The surface this binder covers on DNA polymerase III subunit chi, from Gammaproteobacteria, is made of parts of two helices and a long stretch of loop, mixing aromatic, aliphatic and acidic side chains. All structures and binding effects here are computed from modeled interfaces, not measured.

Target sequence: MTQVDFYVLQENGSLTAHAAVGRIAEKALSRGHQIFVQVKDEAAAIALHDSLWTFREASFLPHAIAGTDDGEPLVIGWDEPPVEQDDVLINTTGAVPGHFARFGRLAEIVAPDAATLEASREAWRFYRDRGYPLAKHDLS

The starting design, an 87-residue minibinder: MSVFQDTLFILYLKSFAKYLRRKKGKPSVSVEELLKKLEEAVKGGFYSKESLSIFKEVLKKKNVKNLDEKTFDKVYKEFEKEMEKKQ

This is the structural model for those sequences.
Amino acid sequence: MTQVDFYVLQENGSLTAHAAVGRIAEKALSRGHQIFVQVKDEAAAIALHDSLWTFREASFLPHAIAGTDDGEPLVIGWDEPPVEQDDVLINTTGAVPGHFARFGRLAEIVAPDAATLEASREAWRFYRDRGYPLAKHDLS
Amino acid sequence: MSVFQDTLFILYLKSFAKYLRRKKGKPSVSVEELLKKLEEAVKGGFYSKESLSIFKEVLKKKNVKNLDEKTFDKVYKEFEKEMEKKQ
């Protein structure tokens, strides 16, 4: 049964959504996990891919955009994840990912803006009402 | 485990080559900055110290200060050859 963790970013904090993805992915990789990062579109995928290669952040994670991957432990996509992806899902879209239940772990990244907070409350209720294990983490 | 760490390091280098190709020779990557990050990764247990040392020796031998796609391909080919000798 998918373990669901919500990671809530601080409105007045300096941690960006991209840095939060990097931090969560680094921890998961250190534990031997395969990670798929769900983004909303190709532009978001390219932006995250570039961001994870910056040397001012945790930039040593092998990662690739879906379709260009060849064994990387971190794959970024905006479409349905390939069926072999079933370990860790990091969601950045604010909406419940349609294929989340296939994964052992789901990390919901919650940006502090009002629209994202509202979408995240709806997603929380969705997982809670279906009996998924839930936890909340405030990131700074 | 050295085999897992070496596999992960090779994946990192291959992924980095893909990134450099996408950038098409835009600002080359500083070797000094790259090595700082890789040393942190070794300290954290992600990559082996031996594999990083081999990579560093190849960079030093070729007198590489900055990496673009073409220079990285040459470095990677020699690194791969040196890693096979380790086997």
């Amino acid at each position: 049964m998918t373990q669901v963790d919500f990671y809530v970013l601080q409105e007045n904090g300096s941690l960006t959504a991209h840095a939060a993805v990097g931090r969560i992915a680094e921890k998961a990789l250190s534990r031997g996990h395969q990670i798929f990062v769900q983004v909303k579109d190709e532009a978001a995928a390219i932006a995250l891919h570039d961001s994870l290669w910056t040397f001012r952040e945790a930039s040593f994670l092998p990662h690739a955009i879906a379709g260009t991957d060849d064994g990387e432990p971190l794959v970024i996509g905006w479409d349905e994840p390939p069926v072999e992806q079933d370990d860790v899902l990091i969601n950045t879209t604010g909406a419940v990912p349609g294929h989340f239940a296939r994964f052992g772990r789901l990390a919901e990244i919650v940006a502090p803006d009002a629209a994202t907070l509202e979408a995240s409350r709806e997603a929380w209720r969705f997982y809670r009402d279906r009996g998924y294990p839930l936890a909340k983490h405030d990131l700074s | 485990m050295s085999v897992f760490q070496d596999t992960l390091f090779i994946l990192y280098l291959k992924s980095f080559a893909k990134y450099l190709r996408r950038k098409k020779g835009k600002p080359s990557v500083s070797v000094e900055e790259l090595l700082k990050k890789l040393e942190e990764a070794v300290k954290g247990g992600f990559y082996s110290k031996e594999s990083l040392s081999i990579f560093k020796e190849v960079l030093k031998k070729k007198n590489v200060k900055n990496l673009d796609e073409k220079t990285f391909d040459k470095v990677y080919k020699e690194f791969e050859k040196e890693m096979e000798k380790k086997q």

Each mutant is made from the running best, initially this design, and compared with it. Changed residues always belong to the binder, and the partners they touch belong to the target.

## Mutant 1

We change tyrosine 12 to arginine in the binder's first helix, where the ring rests against the target's Trp53, Phe60 and Pro62. Should this change be adopted, the target is predicted to be held far more weakly. No reliable pose emerges, probably because this nonpolar patch accommodates a charge poorly.

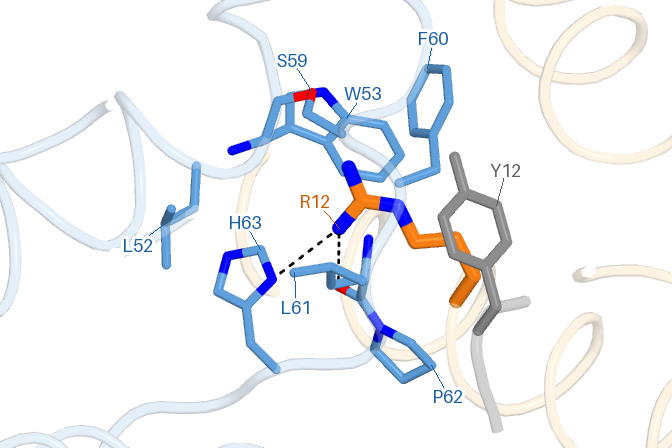
Tyrosine 12 to arginine near Trp53, Phe60 and Pro62, with the old side chain gray, the new one orange and target residues blue. The close-ups each come from a single predicted structure, whose polar contacts are dashed; some don't hold up in repeat predictions, and the text doesn't count them.

## Mutant 2

Next comes lysine 18 to phenylalanine. This first-helix lysine forms a salt bridge with Glu72 and hydrogen-bonds to the Thr68 backbone. The modeled change appears to impair binding severely. The complex cannot be placed with confidence; a phenyl ring can supply neither interaction, which plausibly explains the loss.

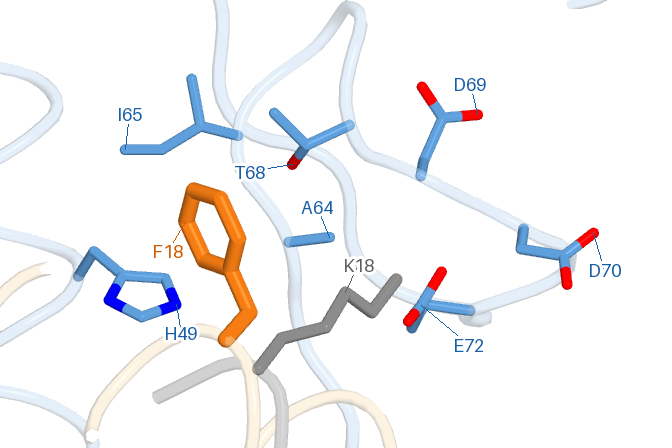
Lysine 18 to phenylalanine, beside Thr68, Asp70 and Glu72.

## Mutant 3

This mutant combines tyrosine 12 to leucine, phenylalanine 16 to alanine and phenylalanine 46 to glutamine. Tyr12 lies on its nonpolar patch, Phe16 on Trp53, and Phe46, in a binder loop, on Glu26, Leu29, Ser30 and Phe60. The variant is thought to leave the binder much less able to bind, and has no dependable pose. Lost aromatic packing may be responsible, but we cannot yet say where.

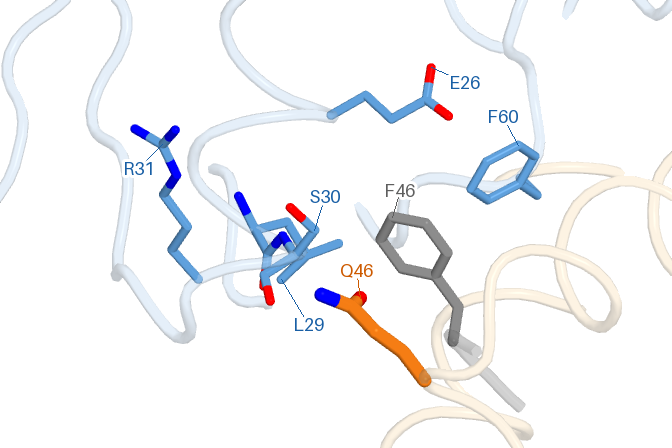
Phenylalanine 46 to glutamine, overlaid on the earlier design's pose near Glu26, Leu29, Ser30 and Phe60.

## Mutant 4

Now tyrosine 12 to leucine is made alone, replacing the ring against Trp53, Phe60 and Pro62. Predicted binding rises, making this the running best. Leucine keeps those partners and adds Leu61, while Phe60 trades the binder's Ala41 and Phe46 for its Phe16, Leu34 and Lys37. A smaller side chain seems to let the surfaces settle differently. Mutant 3's loss therefore points to position 16, position 46 or both.

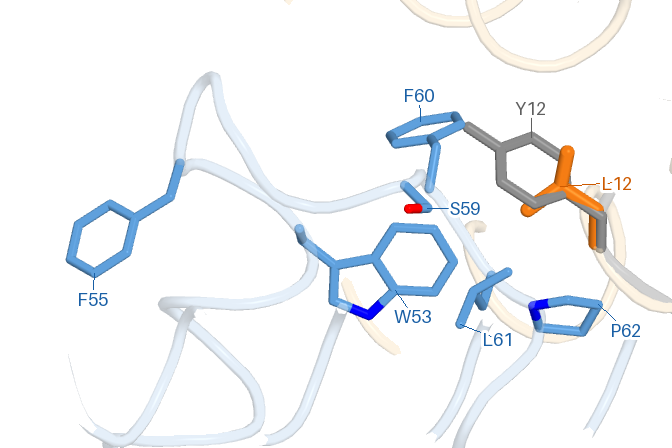
Tyrosine 12 to leucine among Trp53, Phe60, Leu61 and Pro62.

## Mutant 5

We combine serine 15 to methionine, leucine 34 to tyrosine and tyrosine 47 to tryptophan. Ser15 touches Trp53 and Glu72, and second-helix Leu34 touches Phe60. The loop residue Tyr47 hydrogen-bonds to the Phe60 backbone and contacts Pro62. Introducing these changes is expected to lower binding sharply. No trustworthy pose results. Each replacement is larger, so crowding is plausible, though its location is unknown.

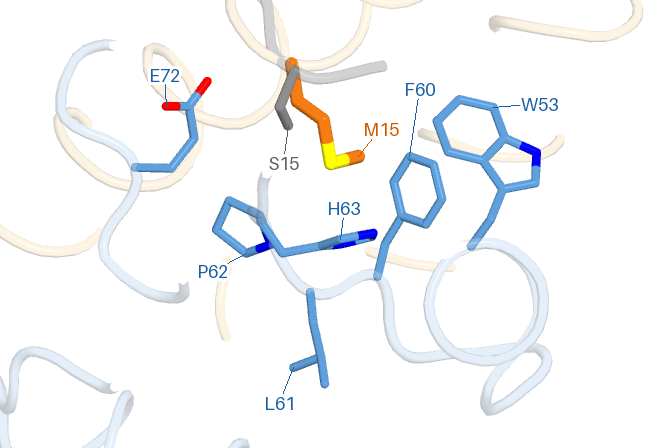
Serine 15 to methionine near Trp53, Pro62, His63 and Glu72.

## Mutant 6

Here we change leucine 12 to alanine, shortening the side chain against Trp53, Phe60, Leu61 and Pro62. With this adopted, the target is predicted to be held more tightly, and the mutant becomes the running best. Alanine touches only Phe60 and Pro62. The contacts alone do not explain the gain; perhaps a methyl group lets the helix sit closer.

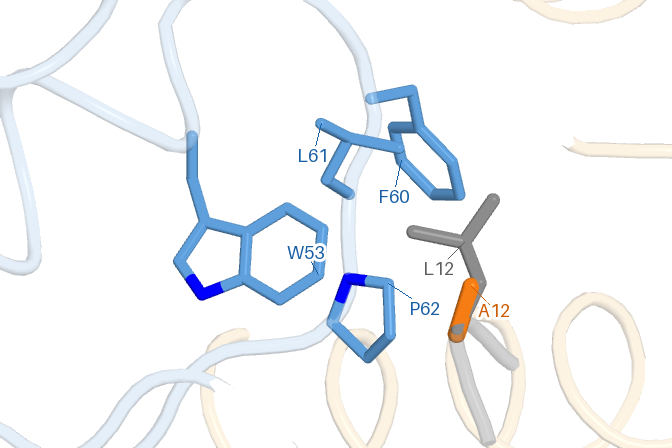
Leucine 12 to alanine, with Trp53, Phe60, Leu61 and Pro62.

## Mutant 7

The changes are serine 15 to glycine, tyrosine 19 to asparagine and leucine 38 to methionine. Ser15 now contacts Trp53 and Pro62 and hydrogen-bonds to Glu72 and the His63 backbone. First-helix Tyr19 covers His49, Asp50 and Trp53; second-helix Leu38 meets Phe60. In the model, the combination appears to impair binding greatly. Gly15 only grazes Trp53, Asn19 hydrogen-bonds to Asp50 but leaves His49, and Met38 retains Phe60. Reduced packing and glycine's tendency to loosen helices may both contribute.

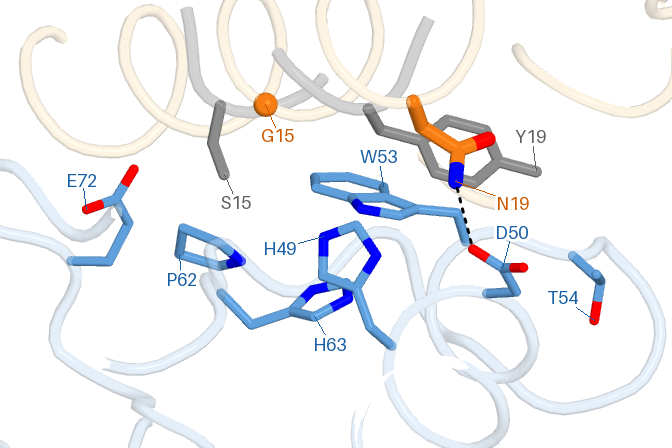
Tyrosine 19 to asparagine and serine 15 to glycine, near His49, Asp50, Trp53 and Glu72.

## Mutant 8

Serine 15 to alanine removes just the hydroxyl from the residue bonded to His63 and Glu72. This variant is thought to bind about equally well, and the running best keeps serine. Alanine still lies against Trp53 and Glu72 without the hydrogen bonds, suggesting that compact packing matters more here.

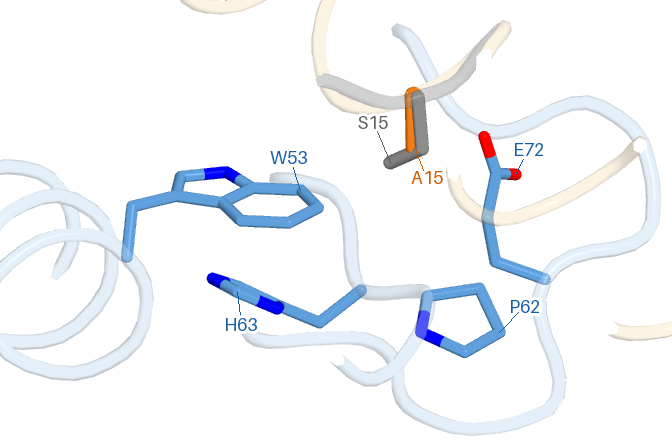
Serine 15 to alanine beside Trp53, Pro62, His63 and Glu72.

## Mutant 9

We make lysine 18 to asparagine, arginine 22 to lysine and leucine 38 to asparagine. Lys18 engages Thr68 and Glu72, and Leu38 touches Phe60. First-helix Arg22 hydrogen-bonds to His49 and pairs with Asp50. Given these changes, computed binding drops steeply. Asn18 has no stable partner and Lys22 merely brushes Thr68, while Asn38 stays on Phe60. Lost salt bridges are a likely cause, despite a new one between the binder's Lys14 and the target's Asp70.

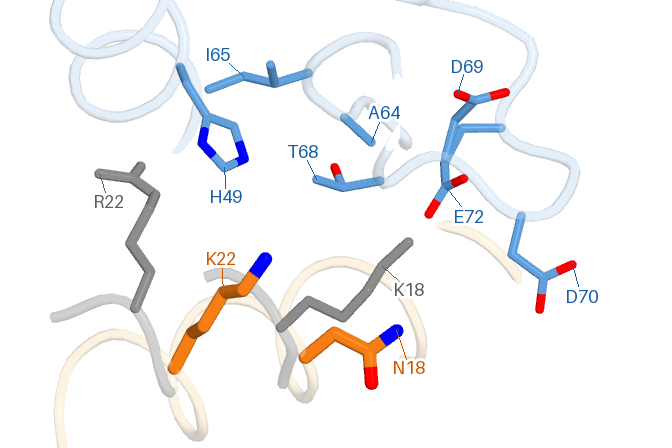
Lysine 18 to asparagine and arginine 22 to lysine, near His49, Thr68 and Glu72.

## Mutant 10

Next are alanine 12 to aspartate, phenylalanine 16 to tyrosine and arginine 22 to methionine. Ala12 touches Phe60 and Pro62, Phe16 touches Trp53 and Phe60, and Arg22 engages His49 and Asp50. Introducing the set is predicted to lower binding greatly. The pose becomes uncertain. Burying a charge at position 12 is a reasonable suspect, echoing mutant 1, though it is not isolated here.

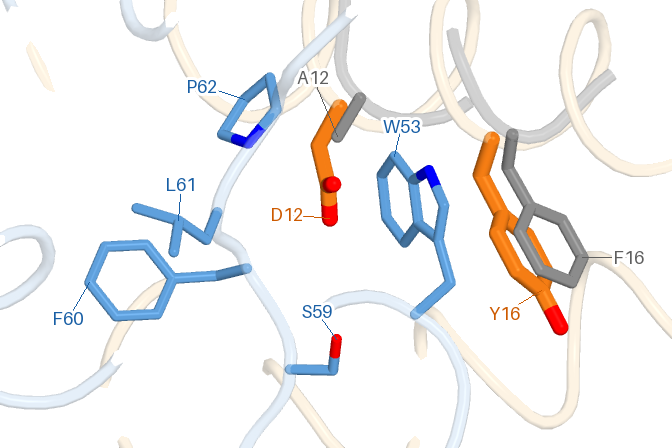
Alanine 12 to aspartate and phenylalanine 16 to tyrosine, against Trp53, Phe60 and Pro62.

## Mutant 11

This mutant carries proline 27 to valine, leucine 38 to isoleucine and glutamate 40 to asparagine. Leu38 meets Phe60; neither Pro27, in a loop, nor second-helix Glu40 has a lasting partner. Should these be adopted, the target is expected to be held more tightly, so all enter the running best. Val27 makes no stable contact, Ile38 keeps Phe60 and Asn40 grazes Ser59. The binder's Leu13 reaches Phe60 and its Lys37 gains hydrogen bonds to the Ala58 and Phe60 backbone, while Arg22 releases His49 and Asp50. A better fit along the target loop may explain the gain, with no single change earning the credit.

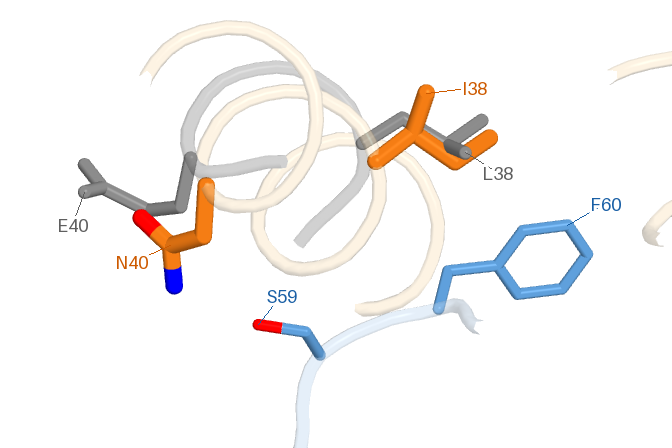
Leucine 38 to isoleucine and glutamate 40 to asparagine, beside Ser59 and Phe60.

## Mutant 12

We combine leucine 13 to arginine, phenylalanine 16 to tyrosine and lysine 37 to arginine. All three touch Phe60; Phe16 also meets Trp53, and Lys37 bonds to the backbone of Phe55, Ala58 and Phe60. As modeled, the changes appear to impair binding. Arg13 loses contact, Tyr16 keeps its partners, and Arg37 hydrogen-bonds to the Trp53 backbone instead. Less nonpolar cover on Phe60 may contribute.

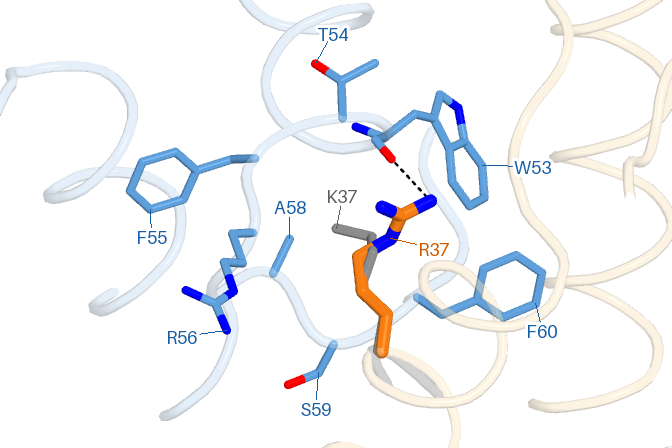
Lysine 37 to arginine near Trp53, Phe55, Ala58 and Phe60.

## Mutant 13

The changes are tyrosine 19 to asparagine, leucine 34 to methionine and phenylalanine 46 to tyrosine. Tyr19 covers His49, Asp50 and Trp53, Leu34 meets Phe60, and Phe46 spans Glu26, Leu29, Ser30 and Leu61. The variant is thought to be far less able to bind. Asn19 loses Asp50, Met34 keeps Phe60, and Tyr46 loses both leucines. Thinner packing at 19 or 46 could account for this.

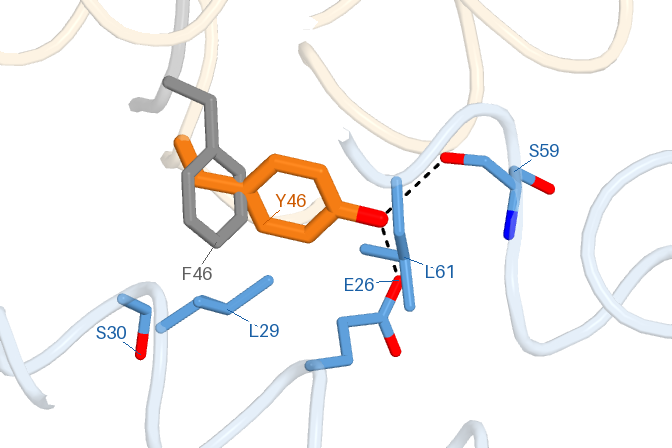
Phenylalanine 46 to tyrosine among Glu26, Leu29, Ser30 and Leu61.

## Mutant 14

Phenylalanine 4 to tyrosine alters a first-helix residue with no persistent target contact. Predicted binding stays about level, and the running best stands. Tyrosine also finds no partner, which probably explains the indifference. Elsewhere, Arg22 regains His49 and Asp50 while Lys37 loses its bonds to Ala58 and Phe60.

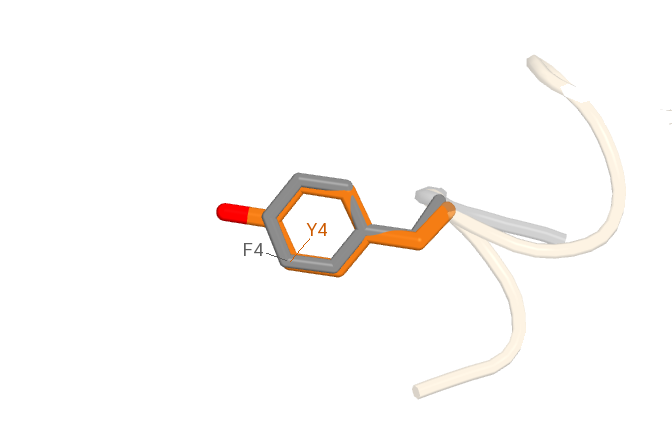
Phenylalanine 4 to tyrosine, with no target residue near enough to draw.

## Mutant 15

We make phenylalanine 9 to tyrosine, arginine 22 to alanine and lysine 37 to glutamate. First-helix Phe9 grazes Phe60, Arg22 brushes Ile46 and Ile65, and Lys37 bonds to the target loop's backbone. Introducing them is expected to lower binding. Tyr9 and Ala22 lack stable partners, and Glu37 touches only Phe55. Glutamate may be a poor match for backbone carbonyls, but its effect is not separated from the others.

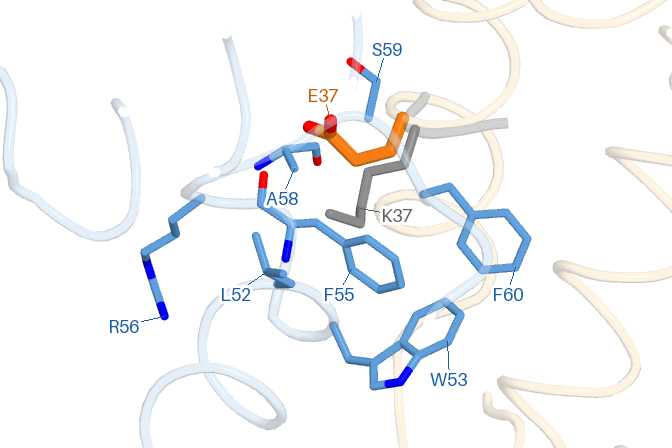
Lysine 37 to glutamate near Phe55, Ala58, Ser59 and Phe60.

## Mutant 16

Here we combine leucine 8 to phenylalanine, leucine 34 to glutamate and lysine 37 to alanine. First-helix Leu8 touches Pro62, Leu34 touches Phe60, and Lys37 bonds to the backbone of Phe55, Ala58 and Phe60. With these adopted, the target is predicted to be held more tightly, giving a new running best. Phe8 spans Pro62 and Pro73, Glu34 skims Trp53 and Phe60, and Ala37 lies against Ser59 and Phe60. Arg22 recovers His49 and Asp50. Aromatic rings pack well on proline, which may help, though the credit cannot be divided. Lys37's hydrogen bonds appear dispensable in this setting.

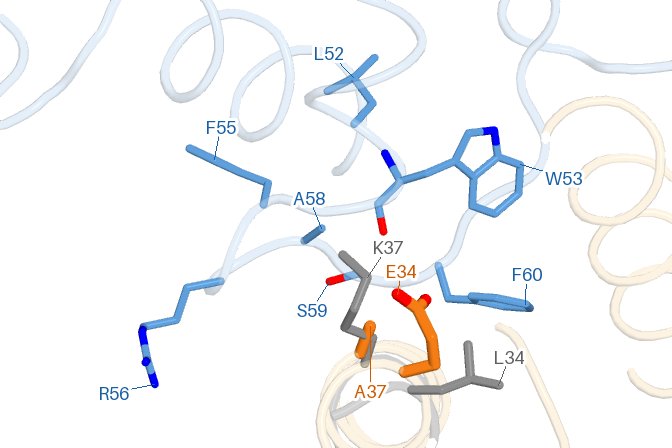
Lysine 37 to alanine and leucine 34 to glutamate, near Trp53, Ser59 and Phe60.

## Mutant 17

Tyrosine 19 to serine replaces the ring covering His49, Asp50 and Trp53. The modeled change appears to impair binding severely, and no credible pose remains. Serine is probably too short to cover this face of the target helix, consistent with both mutants carrying Asn19.

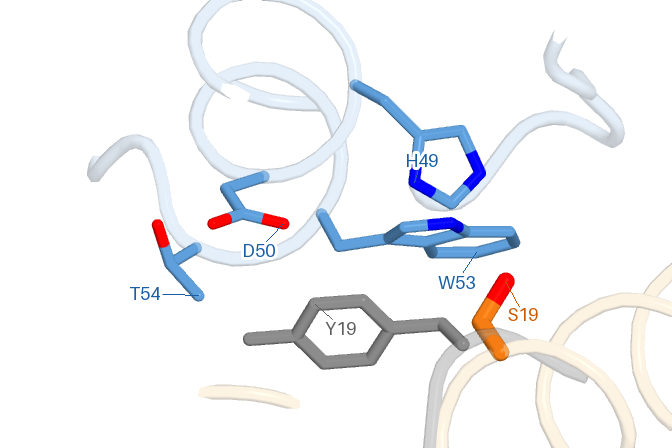
Tyrosine 19 to serine, overlaid on the earlier design's pose by His49, Asp50, Trp53 and Thr54.

## What this target wants

The overall best is mutant 16, with a confidently modeled interface and far better predicted binding than the start. It carries Phe8, Ala12, Val27, Glu34, Ala37, Ile38 and Asn40.

Final sequence: MSVFQDTFFILALKSFAKYLRRKKGKVSVSVEEELKAIENAVKGGFYSKESLSIFKEVLKKKNVKNLDEKTFDKVYKEFEKEMEKKQ

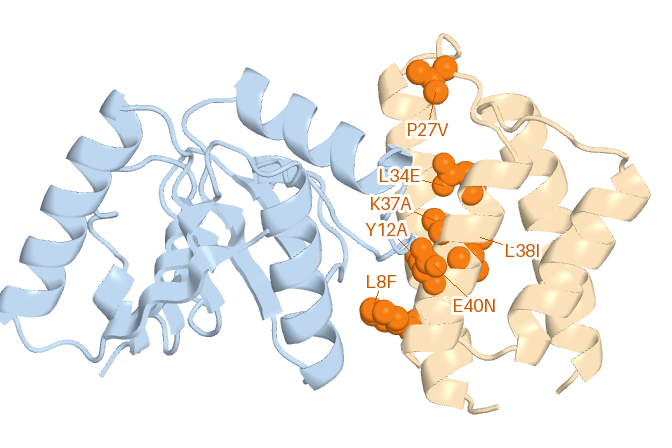
The final complex, with the target pale blue, the binder pale orange and side chains that differ from the start as orange spheres.

The predictions favor a close, nonpolar fit around the target's Trp53, Phe60 and Pro62. Single changes give the clearest guidance on the binder: a small, uncharged residue at 12, serine or alanine at 15, lysine at 18 for Thr68 and Glu72, and tyrosine's broad ring at 19.

Combined changes give weaker support for phenylalanine at 8, 16 and 46, aliphatic residues at 13 and 38, and alanine at 37. Arg22 pairs with the target's Asp50 in the final model, but that bridge comes and goes without tracking predicted binding.

The predictions argue against charge or a large ring at 12, a ring in place of Lys18, and a short polar residue at 19. More tentatively, they disfavor glycine or bulk at 15 and added polarity at 46.